# A minibinder for a Palleronia DUF1127 protein

Our target was a DUF1127 domain-containing protein from Palleronia.

Target sequence: MAALTDIRFDTSIIARTRTAIRTHLARRAEYNRVYNELARMSQRDLDDIGVARGNIDAIAREAAAGY

Starting minibinder: DDFDFEELRRRAHGRNFRRVRRAIKEALRELLRAVDRELRRHPNPELRRLRRAIVRMLRIIDNQRGGIPPSHFFVIYKVLRLQFRSIKRDLARD

Here is the predicted structure of the unmutated complex.
Amino acid sequence: MAALTDIRFDTSIIARTRTAIRTHLARRAEYNRVYNELARMSQRDLDDIGVARGNIDAIAREAAAGY
Amino acid sequence: DDFDFEELRRRAHGRNFRRVRRAIKEALRELLRAVDRELRRHPNPELRRLRRAIVRMLRIIDNQRGGIPPSHFFVIYKVLRLQFRSIKRDLARD
Repeated sequence: MAALTDIRFDTSIIARTRTAIRTHLARRAEYNRVYNELARMSQRDLDDIGVARGNIDAIAREAAAGY
Repeated sequence: DDFDFEELRRRAHGRNFRRVRRAIKEALRELLRAVDRELRRHPNPELRRLRRAIVRMLRIIDNQRGGIPPSHFFVIYKVLRLQFRSIKRDLARD
């Protein structure tokens, strides 16, 4: 009888799942924020901060990974 | 952690707008000081470029050119900080 191990509604399991979803959403939001802000910068502004347009995706991913 | 971006964005109205702008400037100045410390240890053209970018951003914030919202400068600060970490990592490998 495995009834005790079937308690998948344990609050810690629910909390870990909710946290994982929140973390994923926060990382996606940060990716979008960084990408959109960099994408709308002029070429001169990007040059001033040393960012190539082709690198915007990689930079946004790196910024999001800190979440 | 010095920048709770979402909290500052929520508070960026009225008086809080000036606080957010001041916090961004203070963060950029601290980054500038850290870049200058590293330049004294390892003169490096990438660090000099980064220094110039930080100084330019501080000047833009002071002049409020183009009406750029504070959230924009938070993103720029994050990018500049990532560049600093990357440069330091490369120098440590040498």

Every structure and binding change we will discuss was predicted by a computational model, not observed in an experiment.

## The binder's helices and loops

Against the target, R49V made for a worse binder in the prediction. It replaced a long, charged arginine in binder helix 3 with a small, branched valine. Neither version could be placed on the target with confidence, so we had no contacts to explain the decline. The starting design remained our baseline, meaning the best design so far.

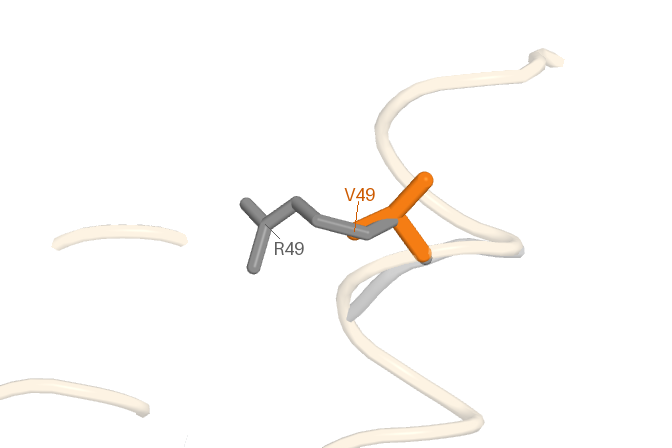
R49V, with the old binder laid onto the new pose and no target residue near enough to draw; in the close-ups, the old side chain is gray, the new one orange and target residues blue. Here and below, any dashes link polar atoms that lie close in one sampled model; the discussion ignores those that don't recur across predictions.

The next variant combined F5L and Q83I, and it was expected to weaken the complex. The binder lost an aromatic ring in a loop near its N-terminus and traded an amide in helix 4 for a hydrocarbon. With the placement still uncertain, we could blame neither substitution individually, and both were dropped.

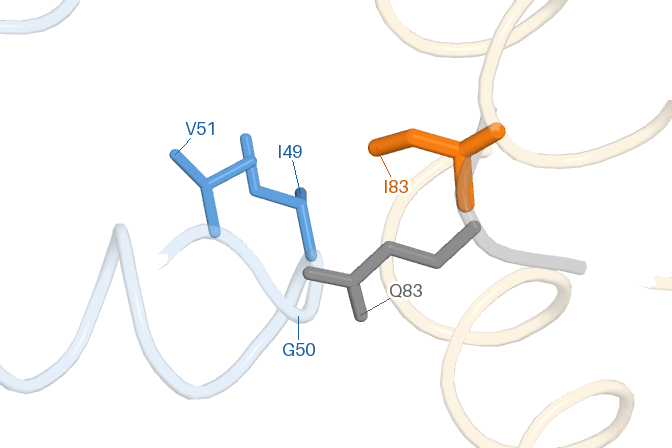
Q83I, shown with target residues Ile49, Gly50 and Val51.

For this binder, Q83T on its own hindered predicted binding. Threonine is polar, like glutamine, but shorter and branched. Perhaps this position needed reach as well as polarity, although there was no reliable model of the complex to confirm that. Gln83 stayed.

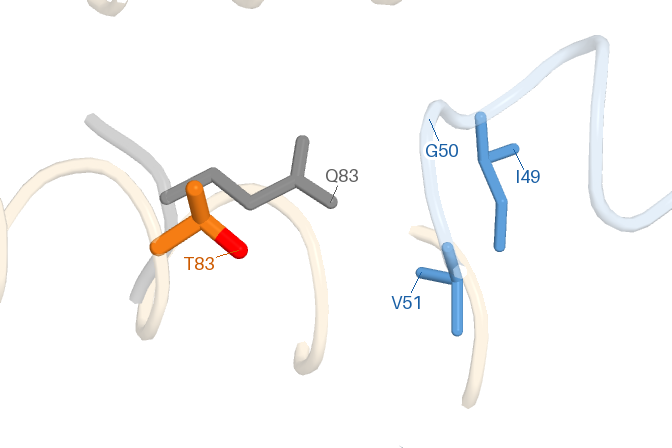
Q83T, shown with target residues Ile49, Gly50 and Val51.

When A12L was applied, modelled binding stayed about the same. It put a larger hydrophobic side chain in a binder loop, and how the two proteins met remained unresolved. The baseline did not change.

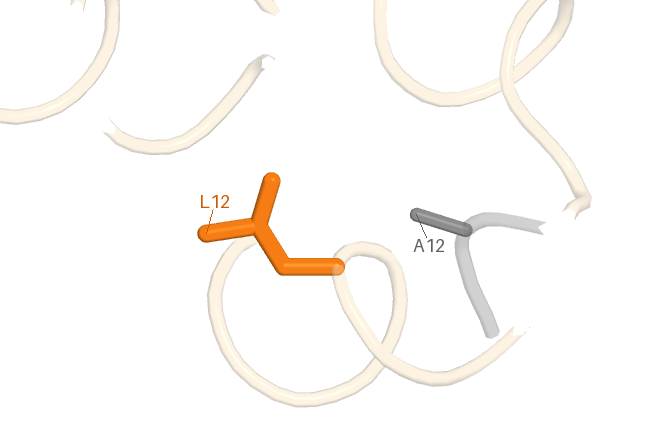
A12L, with the old binder laid onto the new pose and no target residue within drawing range.

A variant with R49L and R56G was built from that baseline, and it was predicted to be the weaker binder. Helix 3 lost two positive charges and gained a glycine, which tends to destabilize helices. Either effect could have mattered, but the docking was again too uncertain to say. Both arginines were retained.

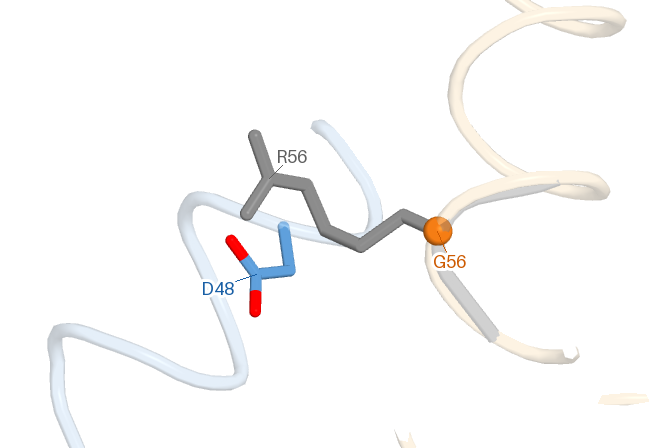
R56G, with the old binder laid onto the new pose, shown with target Asp48.

## Around target Glu37 and Asp45

Two substitutions were then made together, E6P and H72R, and the predicted outcome was a large improvement. For the first time, we had a credible arrangement of the complex. Binder Arg72, in helix 4, formed salt bridges with target Glu37 and Asp45, although it also lay near the positive charge of target Arg40. Binder Pro6, in helix 1, only grazed target Tyr67.

Arginine is longer than histidine and much more reliably charged, so it plausibly suited this acidic patch. But the proline might also have helped by shaping the start of helix 1, and neither substitution was tested alone. The pair was carried forward as the new baseline.

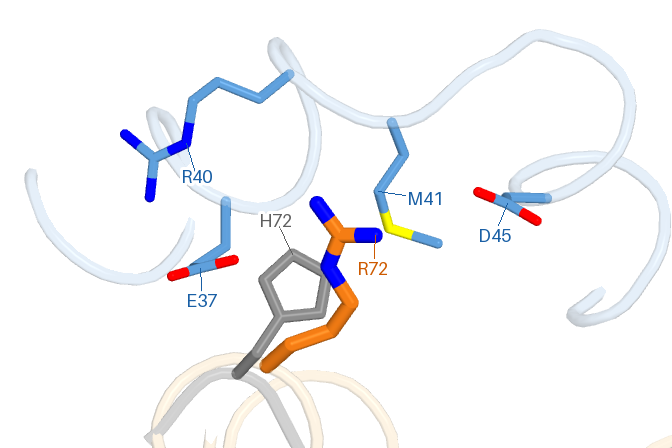
H72R, shown with target residues Glu37, Arg40, Met41 and Asp45.

## Where helices 3 and 4 met the target

Against the target, R56N with K78R made for a far worse predicted binder. In helix 3, Arg56 had lain against target Asp48 and formed a salt bridge with it; the shorter, neutral asparagine hardly reached that residue. In helix 4, Arg78 preserved the salt bridge that Lys78 had made with target Glu30, and it exchanged packing against target Ala63 for a hydrogen bond to that residue's backbone. Binder Val79 also picked up a contact with target Ile59.

The lost charge pair at Asp48 was the likeliest cause, though the two substitutions were not separated. We kept neither.

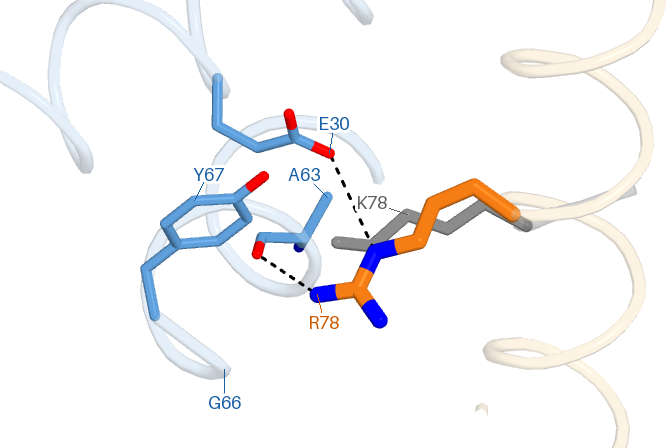
K78R, shown with target residues Glu30, Ala63, Gly66 and Tyr67.

The combination of V75I and R85K, both in helix 4, was expected to weaken the complex. Binder Val75 had nestled among target Arg33, Val34, Glu37 and Leu38. Isoleucine lost the contact with Leu38, and the hydrogen bond from binder Ser71 to target Glu37 disappeared, while Val79 again reached Ile59. Position 85 had no lasting contact as either arginine or lysine.

That pointed toward position 75, where even one extra carbon may have disturbed a close fit, although a contribution from R85K could not be excluded. The baseline stood.

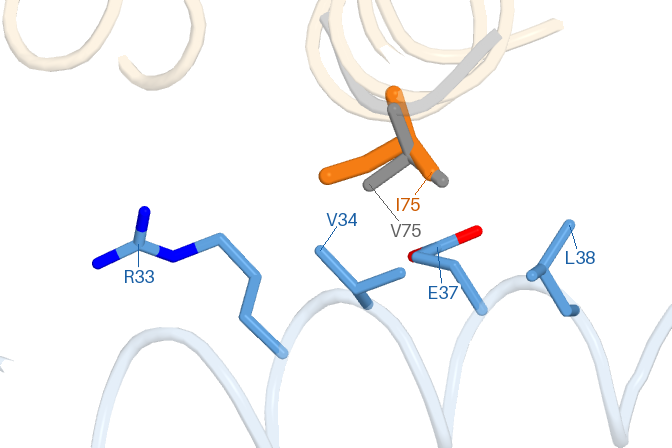
V75I, shown with target residues Arg33, Val34, Glu37 and Leu38.

For this binder, M57Q helped predicted binding greatly. Met57, in helix 3, had rested against target Ile49, and Gln57 did the same, so the contacts did not explain the gain. Glutamine has a similar length but ends in a polar amide. One possibility is that it preserved the packing while better suiting a partly exposed position. This variant became the baseline.

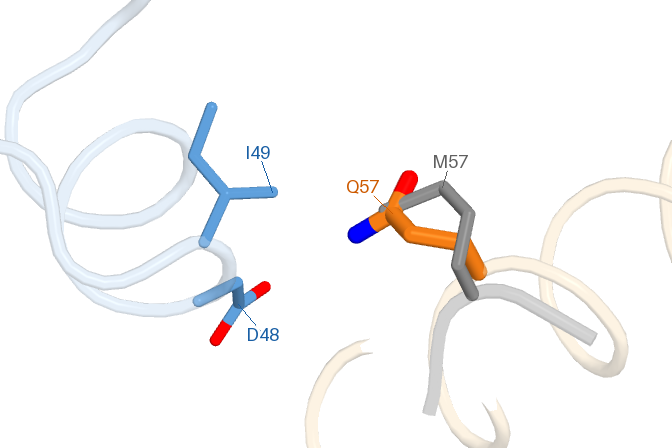
M57Q, shown with target residues Asp48 and Ile49.

When V75M was applied, the modelled complex weakened sharply. Methionine still touched target Arg33 and Glu37, but it lost the hydrophobic partners of valine, Val34 and Leu38. The Ser71 hydrogen bond to Glu37 vanished again, and binder Lys78 came close to the like charge of target Arg33. New contacts from binder Ala53 to target Ile49 and from Val79 to Ile59 did not compensate.

Here the substitution stood alone, so position 75 was responsible. Taken with the isoleucine variant, it suggested that larger side chains shifted helix 4 out of its close fit. Val75 stayed.

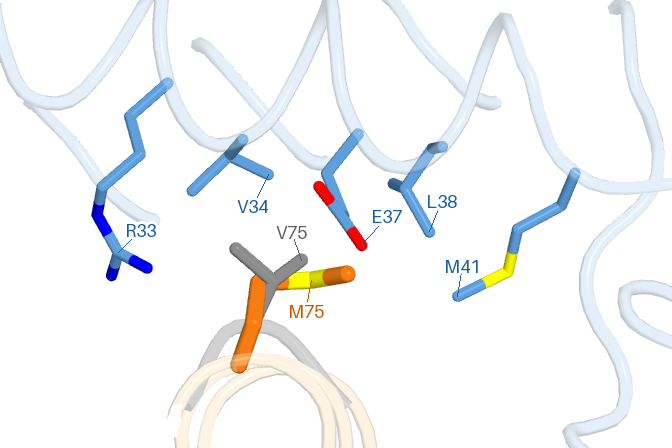
V75M, shown with target residues Arg33, Val34, Glu37, Leu38 and Met41.

The variant with R9Y and L82V, built from the same baseline, was the weaker binder by prediction. In helix 1, Arg9 had sat near target Arg33; tyrosine removed that potential repulsion but found no stable partner. In helix 4, Val82 kept the contacts of Leu82 with target Glu62 and Ala63, and Val79 again met Ile59.

Nothing in those contacts clearly accounted for the decline. Valine might have filled the space less well, and it favors helices less than leucine does, but losing Arg9 could also have mattered. Both substitutions were discarded.

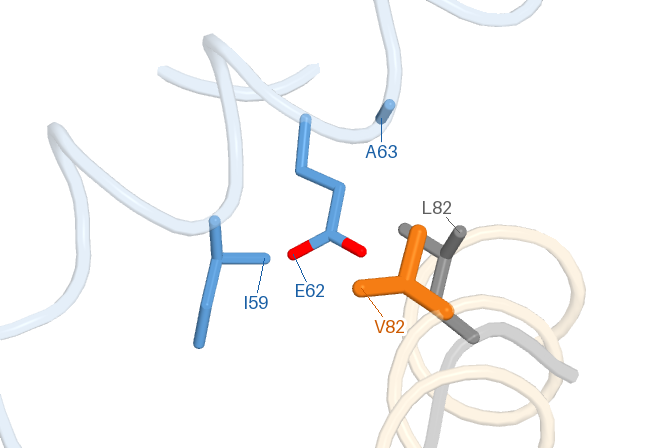
L82V, shown with target residues Ile59, Glu62 and Ala63.

A single substitution was made in helix 3, A53R, and the computed outcome was essentially no change. Ala53 had only brushed target Asp48 and Ile49, whereas arginine lay against Ile49 and Gly50. It formed no salt bridge with Asp48, which may be why the added charge brought no clear benefit. We stayed with alanine.

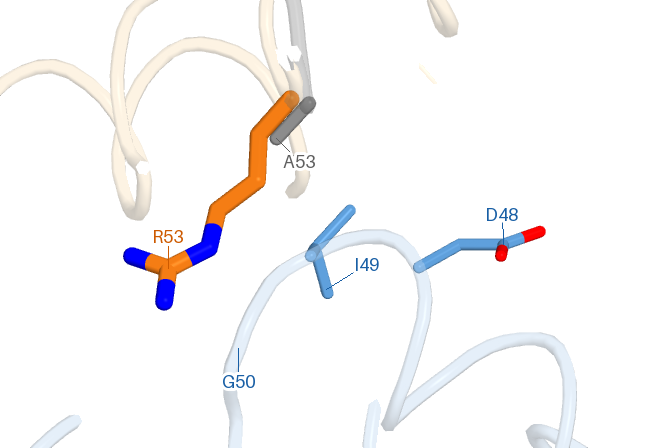
A53R, shown with target residues Asp48, Ile49 and Gly50.

Against the target, I76F made for a much worse binder in the model. Ile76, in helix 4, had fitted against target Met41 and Ile49. Phenylalanine touched the same residues, but neighboring Val75 lost its contact with target Arg33. The rigid ring was presumably too bulky for this hydrophobic site and nudged the helix aside. Ile76 was retained.

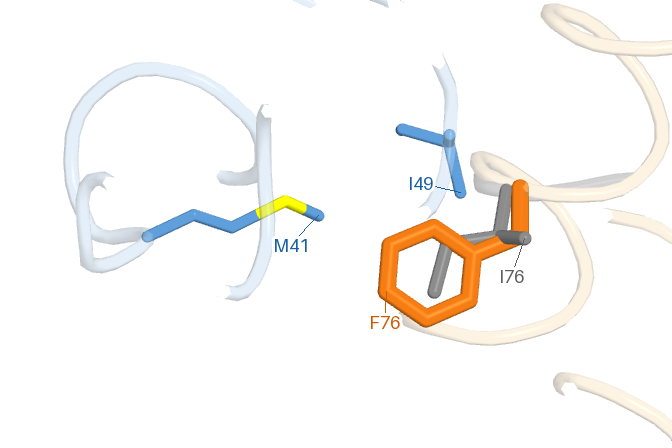
I76F, shown with target residues Met41 and Ile49.

## The margins of the interface

With R89W, the complex was expected to remain about as strong as before. Arg89, toward the end of binder helix 4, had made only glancing contact with target Glu62, and tryptophan made no consistent contact. There was apparently little to lose here and nothing for the ring to grip, so the baseline held.

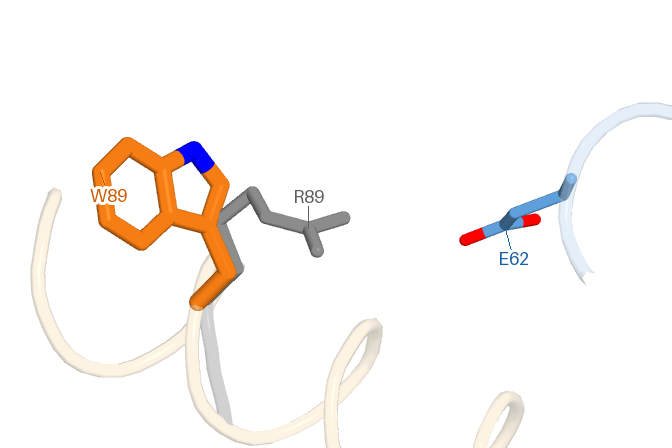
R89W, shown with target Glu62.

For this binder, R9K together with A53G hindered predicted binding. Lys9 no longer sat near target Arg33 and had no regular partner. Gly53 lost alanine's light touch on target Ile49 and just skimmed Asp48. Glycine may have loosened helix 3, but both variants that replaced Arg9 had fared worse, each with a second substitution, so the cause remained open. Neither substitution was kept.

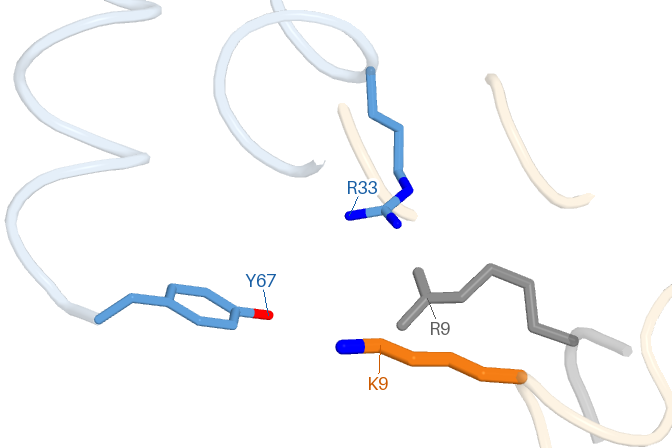
R9K, shown with target residues Arg33 and Tyr67.

When R89L was applied, predicted binding persisted roughly unchanged. Leucine lost the faint contact with target Glu62, while binder Arg85 formed a salt bridge with that glutamate. As with tryptophan, the result suggested that position 89 contributed little. The substitution was not adopted.

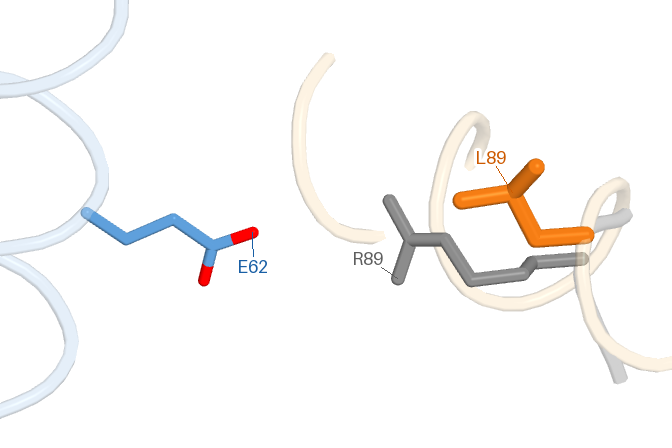
R89L, shown with target Glu62.

## The interface as a whole

The best design overall carried E6P, H72R and M57Q. It was predicted to bind far better than the starting design, with a confidently modelled interface.

Final sequence: DDFDFPELRRRAHGRNFRRVRRAIKEALRELLRAVDRELRRHPNPELRRLRRAIVRQLRIIDNQRGGIPPSRFFVIYKVLRLQFRSIKRDLARD

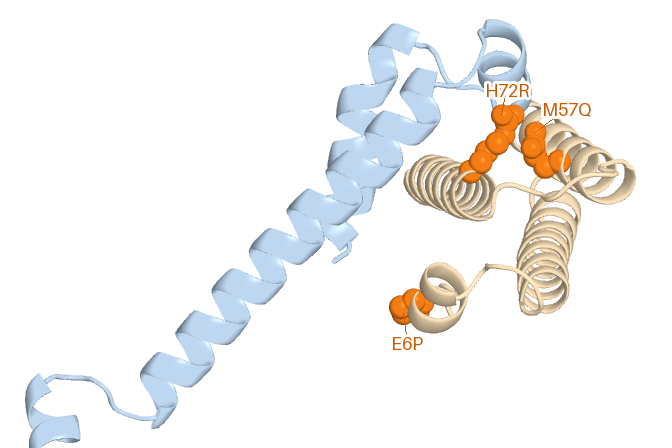
The final complex, with the target in pale blue, the binder in pale orange and the side chains that differ from the start as orange spheres.

So what did this target want? The predictions favored a snug hydrophobic face on binder helix 4. Compact Val75 sat among target Arg33, Val34, Glu37 and Leu38, and branched Ile76 met Met41 and Ile49. Binder Val79, Leu80 and Leu82 extended that face to target Leu38, Ile49 and the Glu62–Ala63 pair, respectively.

Around it, the predictions favored long, positive side chains facing target acids: Arg56 with Asp48, Arg72 with Asp45, and Lys78 with Glu30. Arg72 arrived together with Pro6, so those two shared the credit. Neutral polar residues completed the interface, with binder Ser71 hydrogen-bonding to target Glu37 and Gln83 to the backbone of target Ile49. Beside that same isoleucine, glutamine was strongly preferred to methionine at binder position 57.

The predictions argued most clearly against extra bulk at binder positions 75 and 76 and against shortening Gln83. Less directly, they discouraged giving up Arg56 or putting glycine in helix 3. Arginine at 53 and hydrophobic residues at 89 offered no clear gain. What the model favored was a close fit at the center, with matched charges around it.